The target is an N-acetyltransferase from Uruburuella, possibly a single domain of it: MRNIQHQPEQHRFALMKDDEEIGYIEYRQNNGGWEITETRIMPDFRGQSLARLLVDHVISEADRQGLAISASCDYAEEVLARSGRG

The starting nanobody, numbered sequentially along its chain: QVQLQESGGGLVQPGGSLRLSCAASGRTLSDDNVSWFRQAPGKEREFVATAYAYLDYEFYADSVQGRFTVSRDNAKNTVYLQMNSLKPEDTAVYYCAIEEDEGYVPLNYYWGQGTQVTVSS

The predicted pose of the binder on its target:
Amino acid sequence: MRNIQHQPEQHRFALMKDDEEIGYIEYRQNNGGWEITETRIMPDFRGQSLARLLVDHVISEADRQGLAISASCDYAEEVLARSGRG
Amino acid sequence: QVQLQESGGGLVQPGGSLRLSCAASGRTLSDDNVSWFRQAPGKEREFVATAYAYLDYEFYADSVQGRFTVSRDNAKNTVYLQMNSLKPEDTAVYYCAIEEDEGYVPLNYYWGQGTQVTVSS
Repeated sequence: MRNIQHQPEQHRFALMKDDEEIGYIEYRQNNGGWEITETRIMPDFRGQSLARLLVDHVISEADRQGLAISASCDYAEEVLARSGRG
Repeated sequence: QVQLQESGGGLVQPGGSLRLSCAASGRTLSDDNVSWFRQAPGKEREFVATAYAYLDYEFYADSVQGRFTVSRDNAKNTVYLQMNSLKPEDTAVYYCAIEEDEGYVPLNYYWGQGTQVTVSS
């Protein structure tokens, strides 16, 4: 089963393949929103645009919750900008 | 050889709807992330939407969220962009693309030829 799990107490989203975590995003809570600080996909799973999938998912979840979204991670910042949200 | 062909563009009045199609030959789209982009005259090409393959998940640019829907028909090897509540600012050539990236910037794209959408009274 493939899914993304939000771990709000850890300020983290995990990309799952069955019971295995294959990637993650970490963020910092700030006034009014989330700031993405790190994006990682495990080496064996790279090359499938999974990092972009994760960033897009976090953006969608922030939108759903009415939270501002920003990034200090260069990759996530670029993905935010292309979607009109950065 | 991978070839993508868009179709379904045309002239429509504000508030109208169109459905664009992106059909592929030389490649099976069911495992691909397929994105839509658009380019208006004198402007840079901009992102519209992505249909992800790893998860059944779609993502939209802020400017089209709630009005556009992307979907797949794997039996026809085709991805669609349903555009509702069209506005004059949606006027552009629309392109589909297969995006492959490894972190920073998309490294490889396979682009279609584009289809014109014009929203005008």

Nothing here was measured; every structure and every effect on binding is a computed prediction.

Is Y54F + E100T expected to increase the nanobody's affinity for the target? No, little change is expected, and the starting design remains the incumbent. In CDR2, F54 keeps tyrosine's backbone hydrogen bond to target R2 and its packing against R2, L15 and L50, trading L53 for I22. The hydroxyl therefore seems dispensable. In CDR3, E100 only grazes target S49, and T100 makes no lasting contact.

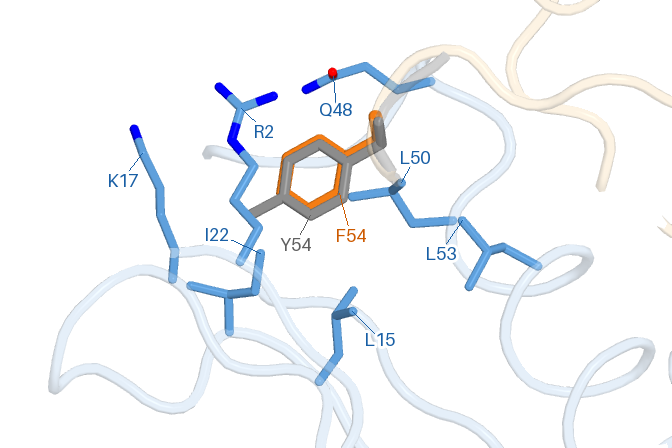
Y54F near target R2, L15, I22, L50 and L53, with the old side chain gray, the new one orange and target residues blue. Each close-up shows one of several predicted models, with close polar atoms joined by dashes; the description keeps to bonds found in a majority of the models.

What is the predicted verdict on F59H + Y104K? Detrimental, so the incumbent stays. F59 in CDR2 lies against target D56, I59, S83 and R85, whereas H59 merely brushes S60 in a shifted pose. CDR3 position 104 hardly reaches target Y75 with either side chain. The smaller, more polar ring at 59 is the likelier cause, though the mutations are not separated.

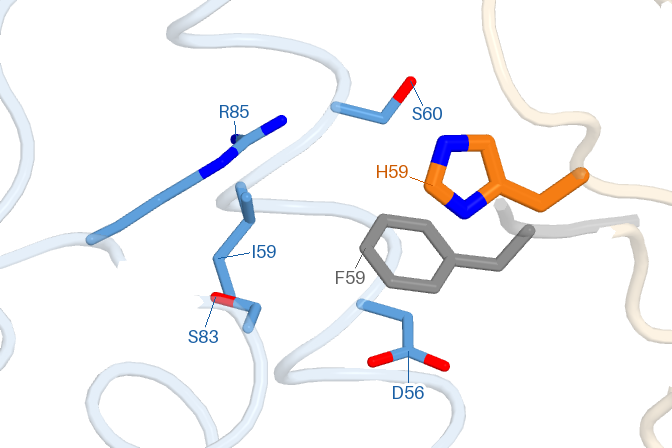
F59H beside target D56, I59, S60, S83 and R85.

True or false: the E99R candidate is predicted to outperform the incumbent in binding. False, it would underperform badly, and no reliable pose emerges. E99 in CDR3 forms salt bridges with target R52 and R82. Reversing its charge probably turns attraction to both arginines into repulsion.

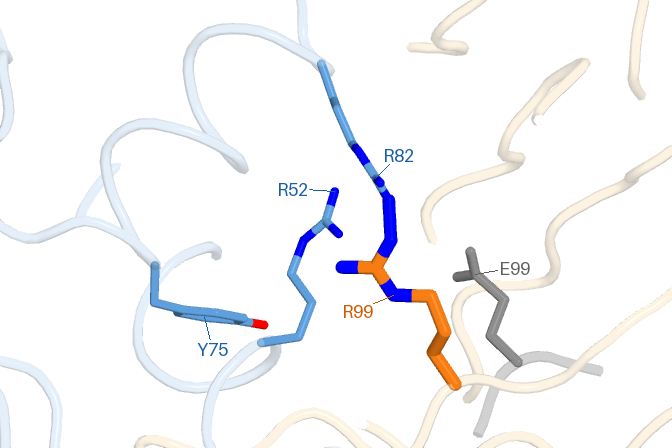
E99R with target R52, Y75 and R82.

Does Y52F + G103S compromise predicted recognition of the target? Yes, severely, leaving no dependable model of the complex. Y52 in CDR2 hydrogen-bonds to target R52 and D56, which phenylalanine cannot do, while G103 in CDR3 has no stable contact to lose. The missing hydroxyl is a plausible cause, but serine could also restrict the loop.

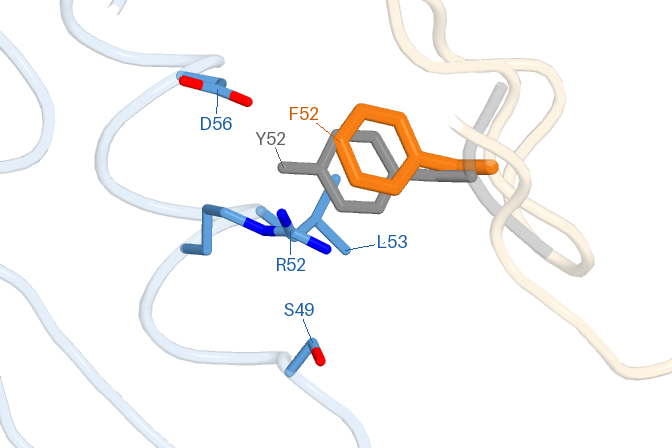
Y52F overlaid on the earlier pose, near target R52, L53 and D56.

Is N33R likely to strengthen binding? No, it is predicted to weaken it. N33 in CDR1 hydrogen-bonds to the backbone of target Q48. Arginine instead reaches target D56 and the R85 backbone, but sits close to the like-charged R52. The pose shifts and binder Y52 loses its bond to R52, so the new salt bridge apparently fails to repay the disruption.

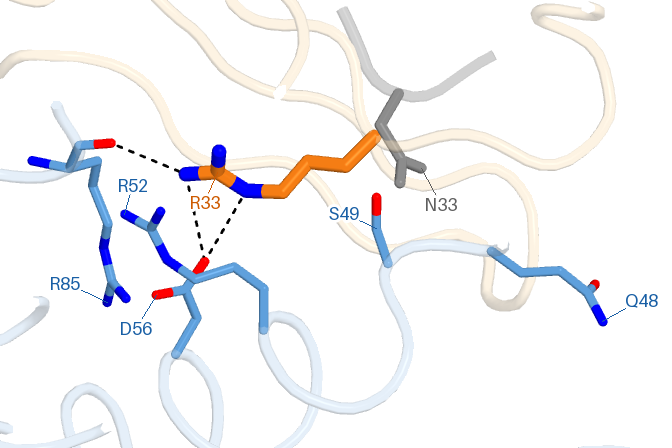
N33R among target Q48, R52, D56 and R85.

In which direction does G103R shift predicted affinity? Upward, and this candidate becomes the incumbent. Where glycine offered no lasting contact, arginine hydrogen-bonds to target T39, including its backbone, and rests against Y75. Its CDR3 neighbours gain contacts too: D101 with target R52, and E102 with G47 and S49. The long side chain seems to anchor the loop on previously unused surface.

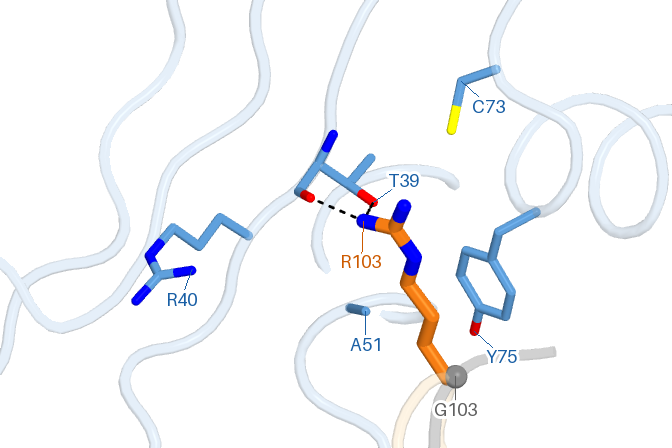
G103R with target T39, A51 and Y75.

Is F59N + E99Q expected to increase affinity over the incumbent, which now carries R103? No, a large decrease is expected, with no credible pose. Asparagine removes the ring that covers target D56, I59, S83 and R85, and glutamine removes the charge that pairs with target R52 and R82. Either loss could be responsible.

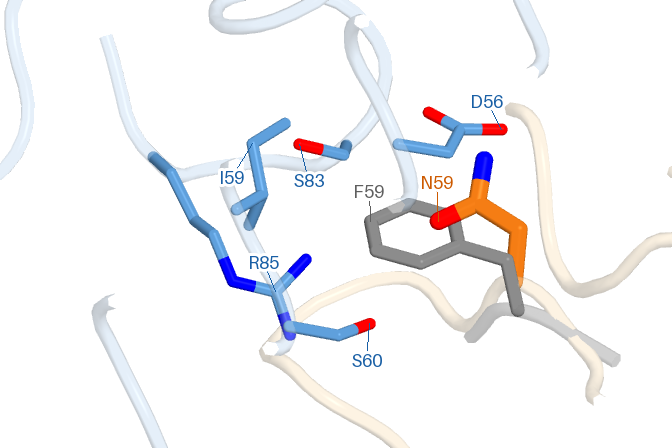
F59N overlaid on the earlier pose, beside target D56, I59, S83 and R85.

What is the predicted verdict on Y52N + Y54M? Strongly detrimental. The binder's Y52 bonds to target R52 and D56, and its Y54 packs among R2, L15, I22, L50 and L53. In the altered pose, N52 only skims target Q48 and M54 holds no steady contact. Removing both rings appears to dislodge CDR2.

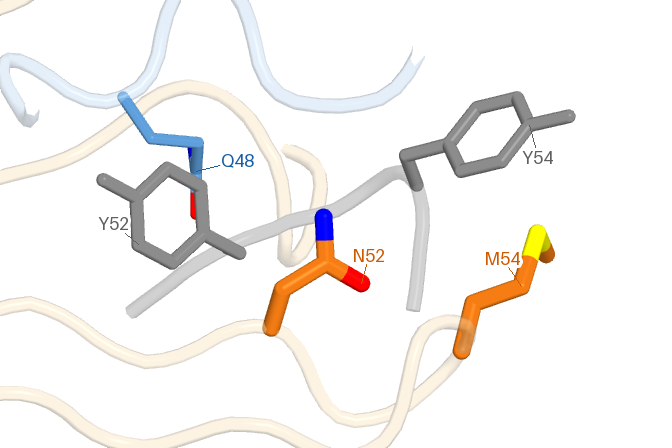
Y52N + Y54M near target Q48, with the old binder overlaid on the new pose.

True or false: L55I + V105I would beat the incumbent in predicted binding. False, it would fall far short. In CDR2, I55 retains leucine's contacts with target R2, I4 and L53 and adds N3. In CDR3, V105 grazes target G47, whereas I105 lies against E78. Binder D101 loses its salt bridge to target R52 and binder E99 its bridge to R82, but these changes do not clearly explain so large a drop.

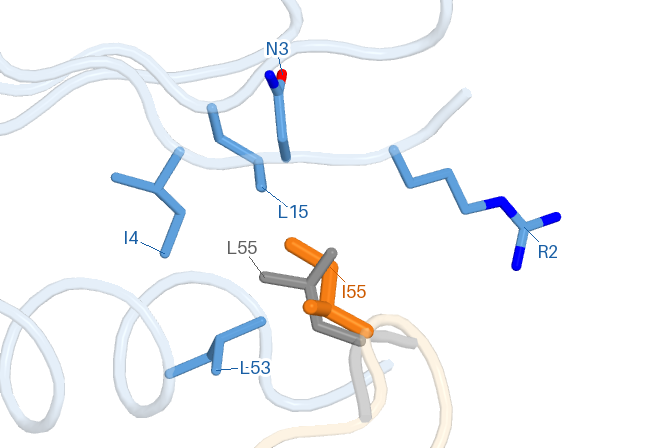
L55I against target R2, N3, I4 and L53.

Does L55F + V105I compromise modelled recognition? Yes, severely, and no trustworthy pose remains. Phenylalanine may be too bulky for leucine's place against target R2, I4 and L53. However, both candidates altered at 55 also carry V105I, so the fault could lie in CDR3.

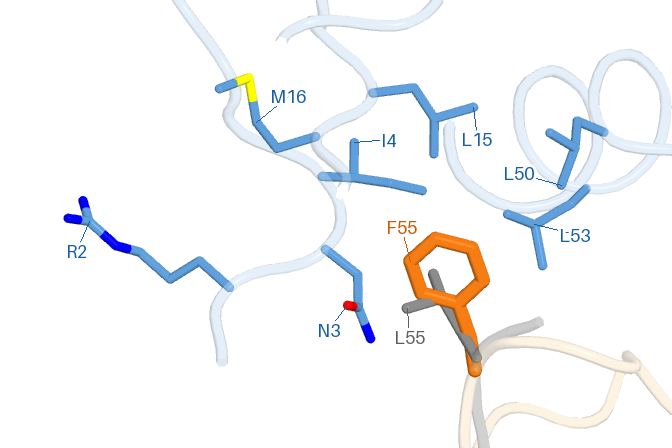
L55F near target R2, I4, L15 and L53.

Is Y52W likely to strengthen binding? No, it is predicted to weaken it greatly. Tryptophan still packs against target R52, L53 and D56, adds S49 and bonds to D56, but lacks tyrosine's hydrogen bond to R52. Binder D101 also loses its salt bridge to that arginine. The site seems to need tyrosine's particular shape and a hydroxyl that can both donate and accept a hydrogen bond.

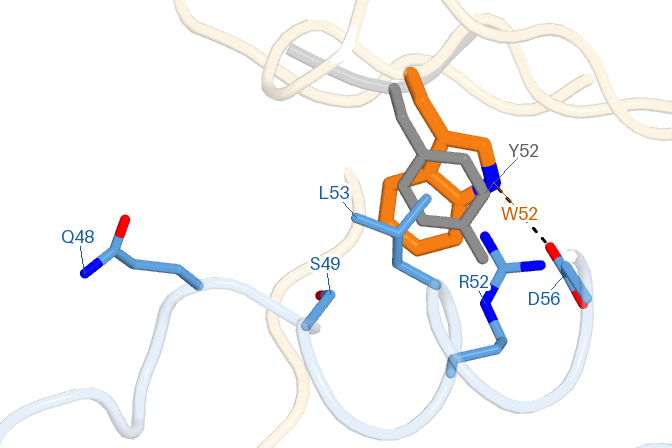
Y52W with target S49, R52, L53 and D56.

Which way does Y52D + Y54I move predicted affinity? Sharply downward, with no convincing pose. Aspartate puts a short, negative side chain where tyrosine bonded to the acidic target D56 as well as R52. Isoleucine is hydrophobic but may not span the patch around target L15, I22 and L50 as a ring does. Their shares of the loss are unknown.

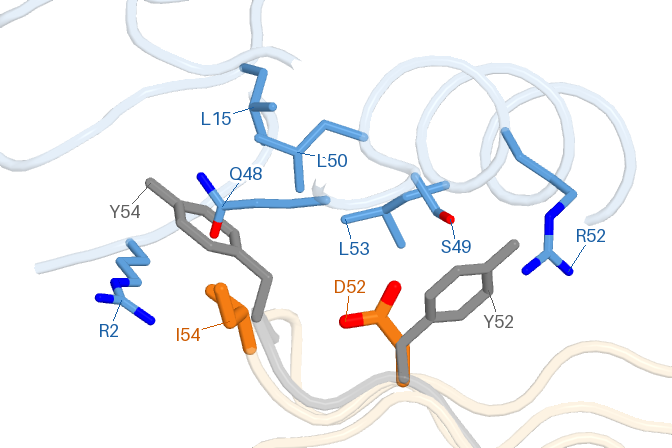
Y52D + Y54I overlaid on the earlier pose, near target R2, L15, L50, R52 and L53.

Is S35R + Y54H expected to raise affinity? No, a steep fall is expected, and the binder finds no settled placement. S35 in CDR1 sits at the fringe of target R52 and R82, where another arginine would probably be repelled. Histidine at 54 offers a smaller, more polar ring to the hydrophobic patch. Both could contribute.

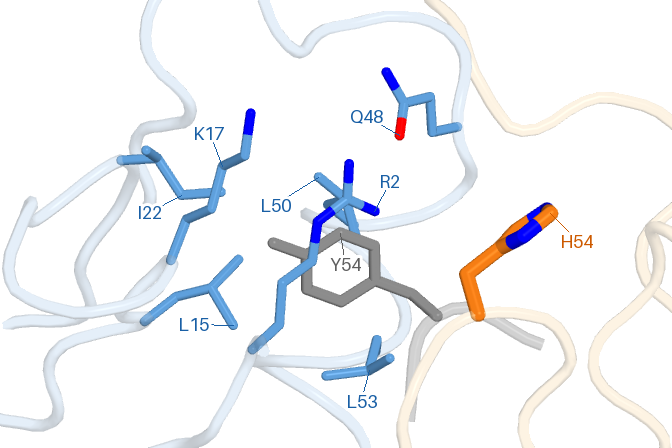
Y54H near target R2, L15, I22, L50 and L53.

What is the predicted verdict on Y54R + Y104F? Highly detrimental, with no reliable pose. R54 would bring positive charge to the hydrophobic patch, next to target R2. In the incumbent, Y104 packs against target I41 and R46 and hydrogen-bonds to the I41 backbone, a bond that phenylalanine would presumably forfeit.

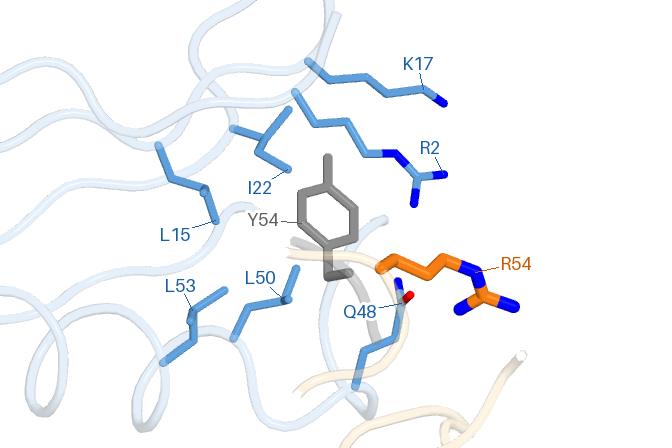
Y54R overlaid on the earlier pose, among target R2, L15, K17, I22 and L50.

True or false: Y54R + E102A is predicted to bind better than the incumbent. False, it would do far worse, again without a dependable pose. Alanine removes a CDR3 carboxylate from the target's G47 to L50 stretch, where E102 bonds to the S49 and L50 backbone. Both R54 candidates fare badly, which casts suspicion on the arginine without isolating it.

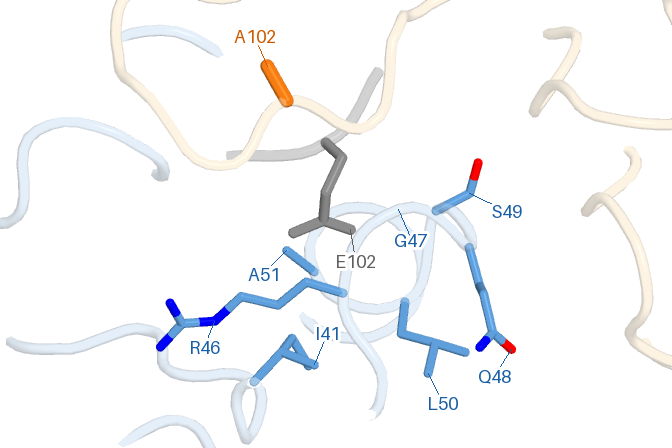
E102A beside target G47, Q48, S49 and L50.

Does Y54W + Y57F compromise predicted recognition? No, recognition improves, and this candidate becomes the incumbent. W54 keeps all of tyrosine's contacts and extends to target K17. F57, also in CDR2, gives up hydrogen bonds to target S60 and the D56 backbone but packs along L53, D56, H57 and S60. Broader packing may outweigh these lost bonds and others at binder N33, E99 and D101, though neither mutation can be credited alone.

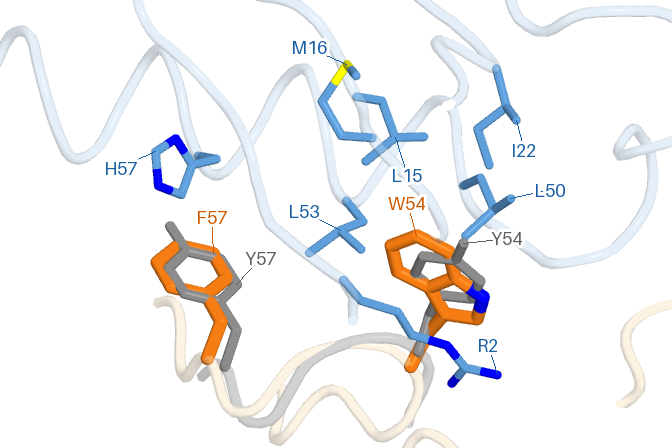
Y54W + Y57F with target R2, L15, I22, L50, L53 and H57.

Is E99D + E102D likely to strengthen binding? Yes, a gain is predicted, and both mutations are kept. In the incumbent, E99 bonds to target S49 and bridges only to R52, whereas D99 bridges to both R52 and R82. E102 has just a backbone-to-backbone bond with target G47, while D102 bonds to the backbone of G47, Q48 and S49. Binder D101 also regains its links to target S49 and R52. The shorter acids may together seat CDR3 better while preserving its charge.

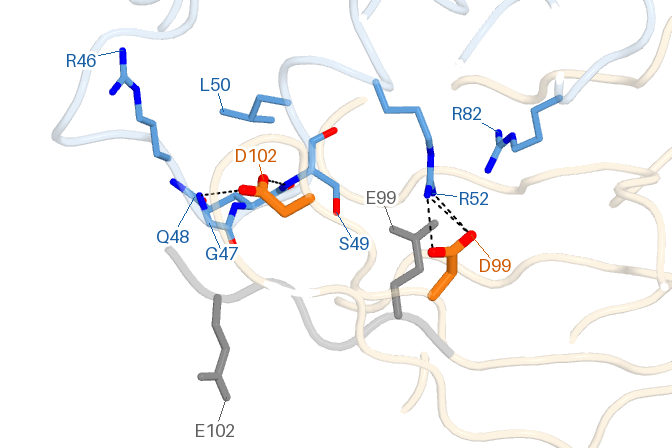
E99D + E102D near target G47, Q48, S49, R52 and R82, with the old binder overlaid on the new pose.

The best design overall carries Y54W + Y57F + E99D + E102D + G103R and is predicted to bind far better than the starting nanobody: QVQLQESGGGLVQPGGSLRLSCAASGRTLSDDNVSWFRQAPGKEREFVATAYAWLDFEFYADSVQGRFTVSRDNAKNTVYLQMNSLKPEDTAVYYCAIDEDDRYVPLNYYWGQGTQVTVSS

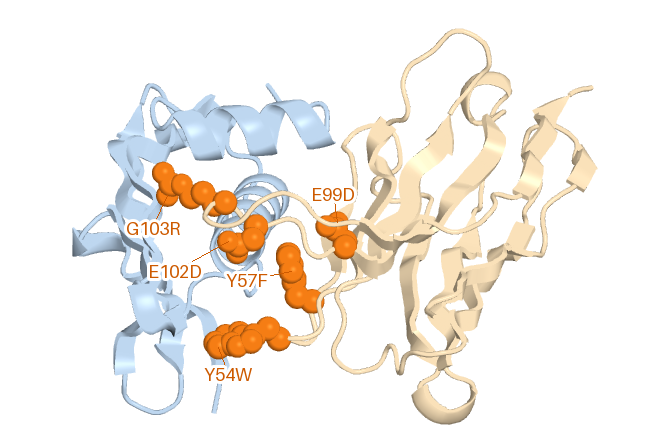
The final complex, with the target pale blue, the binder pale orange and side chains that differ from the start as orange spheres.

Against this target, the predictions favor an aromatic CDR2. Binder position 52 wants tyrosine, bonded to target R52 and D56. Position 54 suits a large hydrophobic ring over target L15, I22, L50 and L53, with tryptophan in the best design. L55 covers target I4, and phenylalanines at 57 and 59 lie along the helix from target L53 to S60. Framework F47, Y60 and D62 add contacts around target R82 to R85.

In CDR3, the predictions favor aspartates at 99 and 101 facing the target's arginines, and another at 102 against the G47 to S49 backbone. Arginine at 103 reaches target T39 and Y75, and Y104 meets I41 and R46.

They disfavor arginine at binder positions 33 and 99, close to target R52, and tryptophan at 52. Other replacements for Y52, polar or aliphatic residues at 54, polar residues at 59, and changes at 35, 55 and 105 also look risky, although these appear only in paired mutations.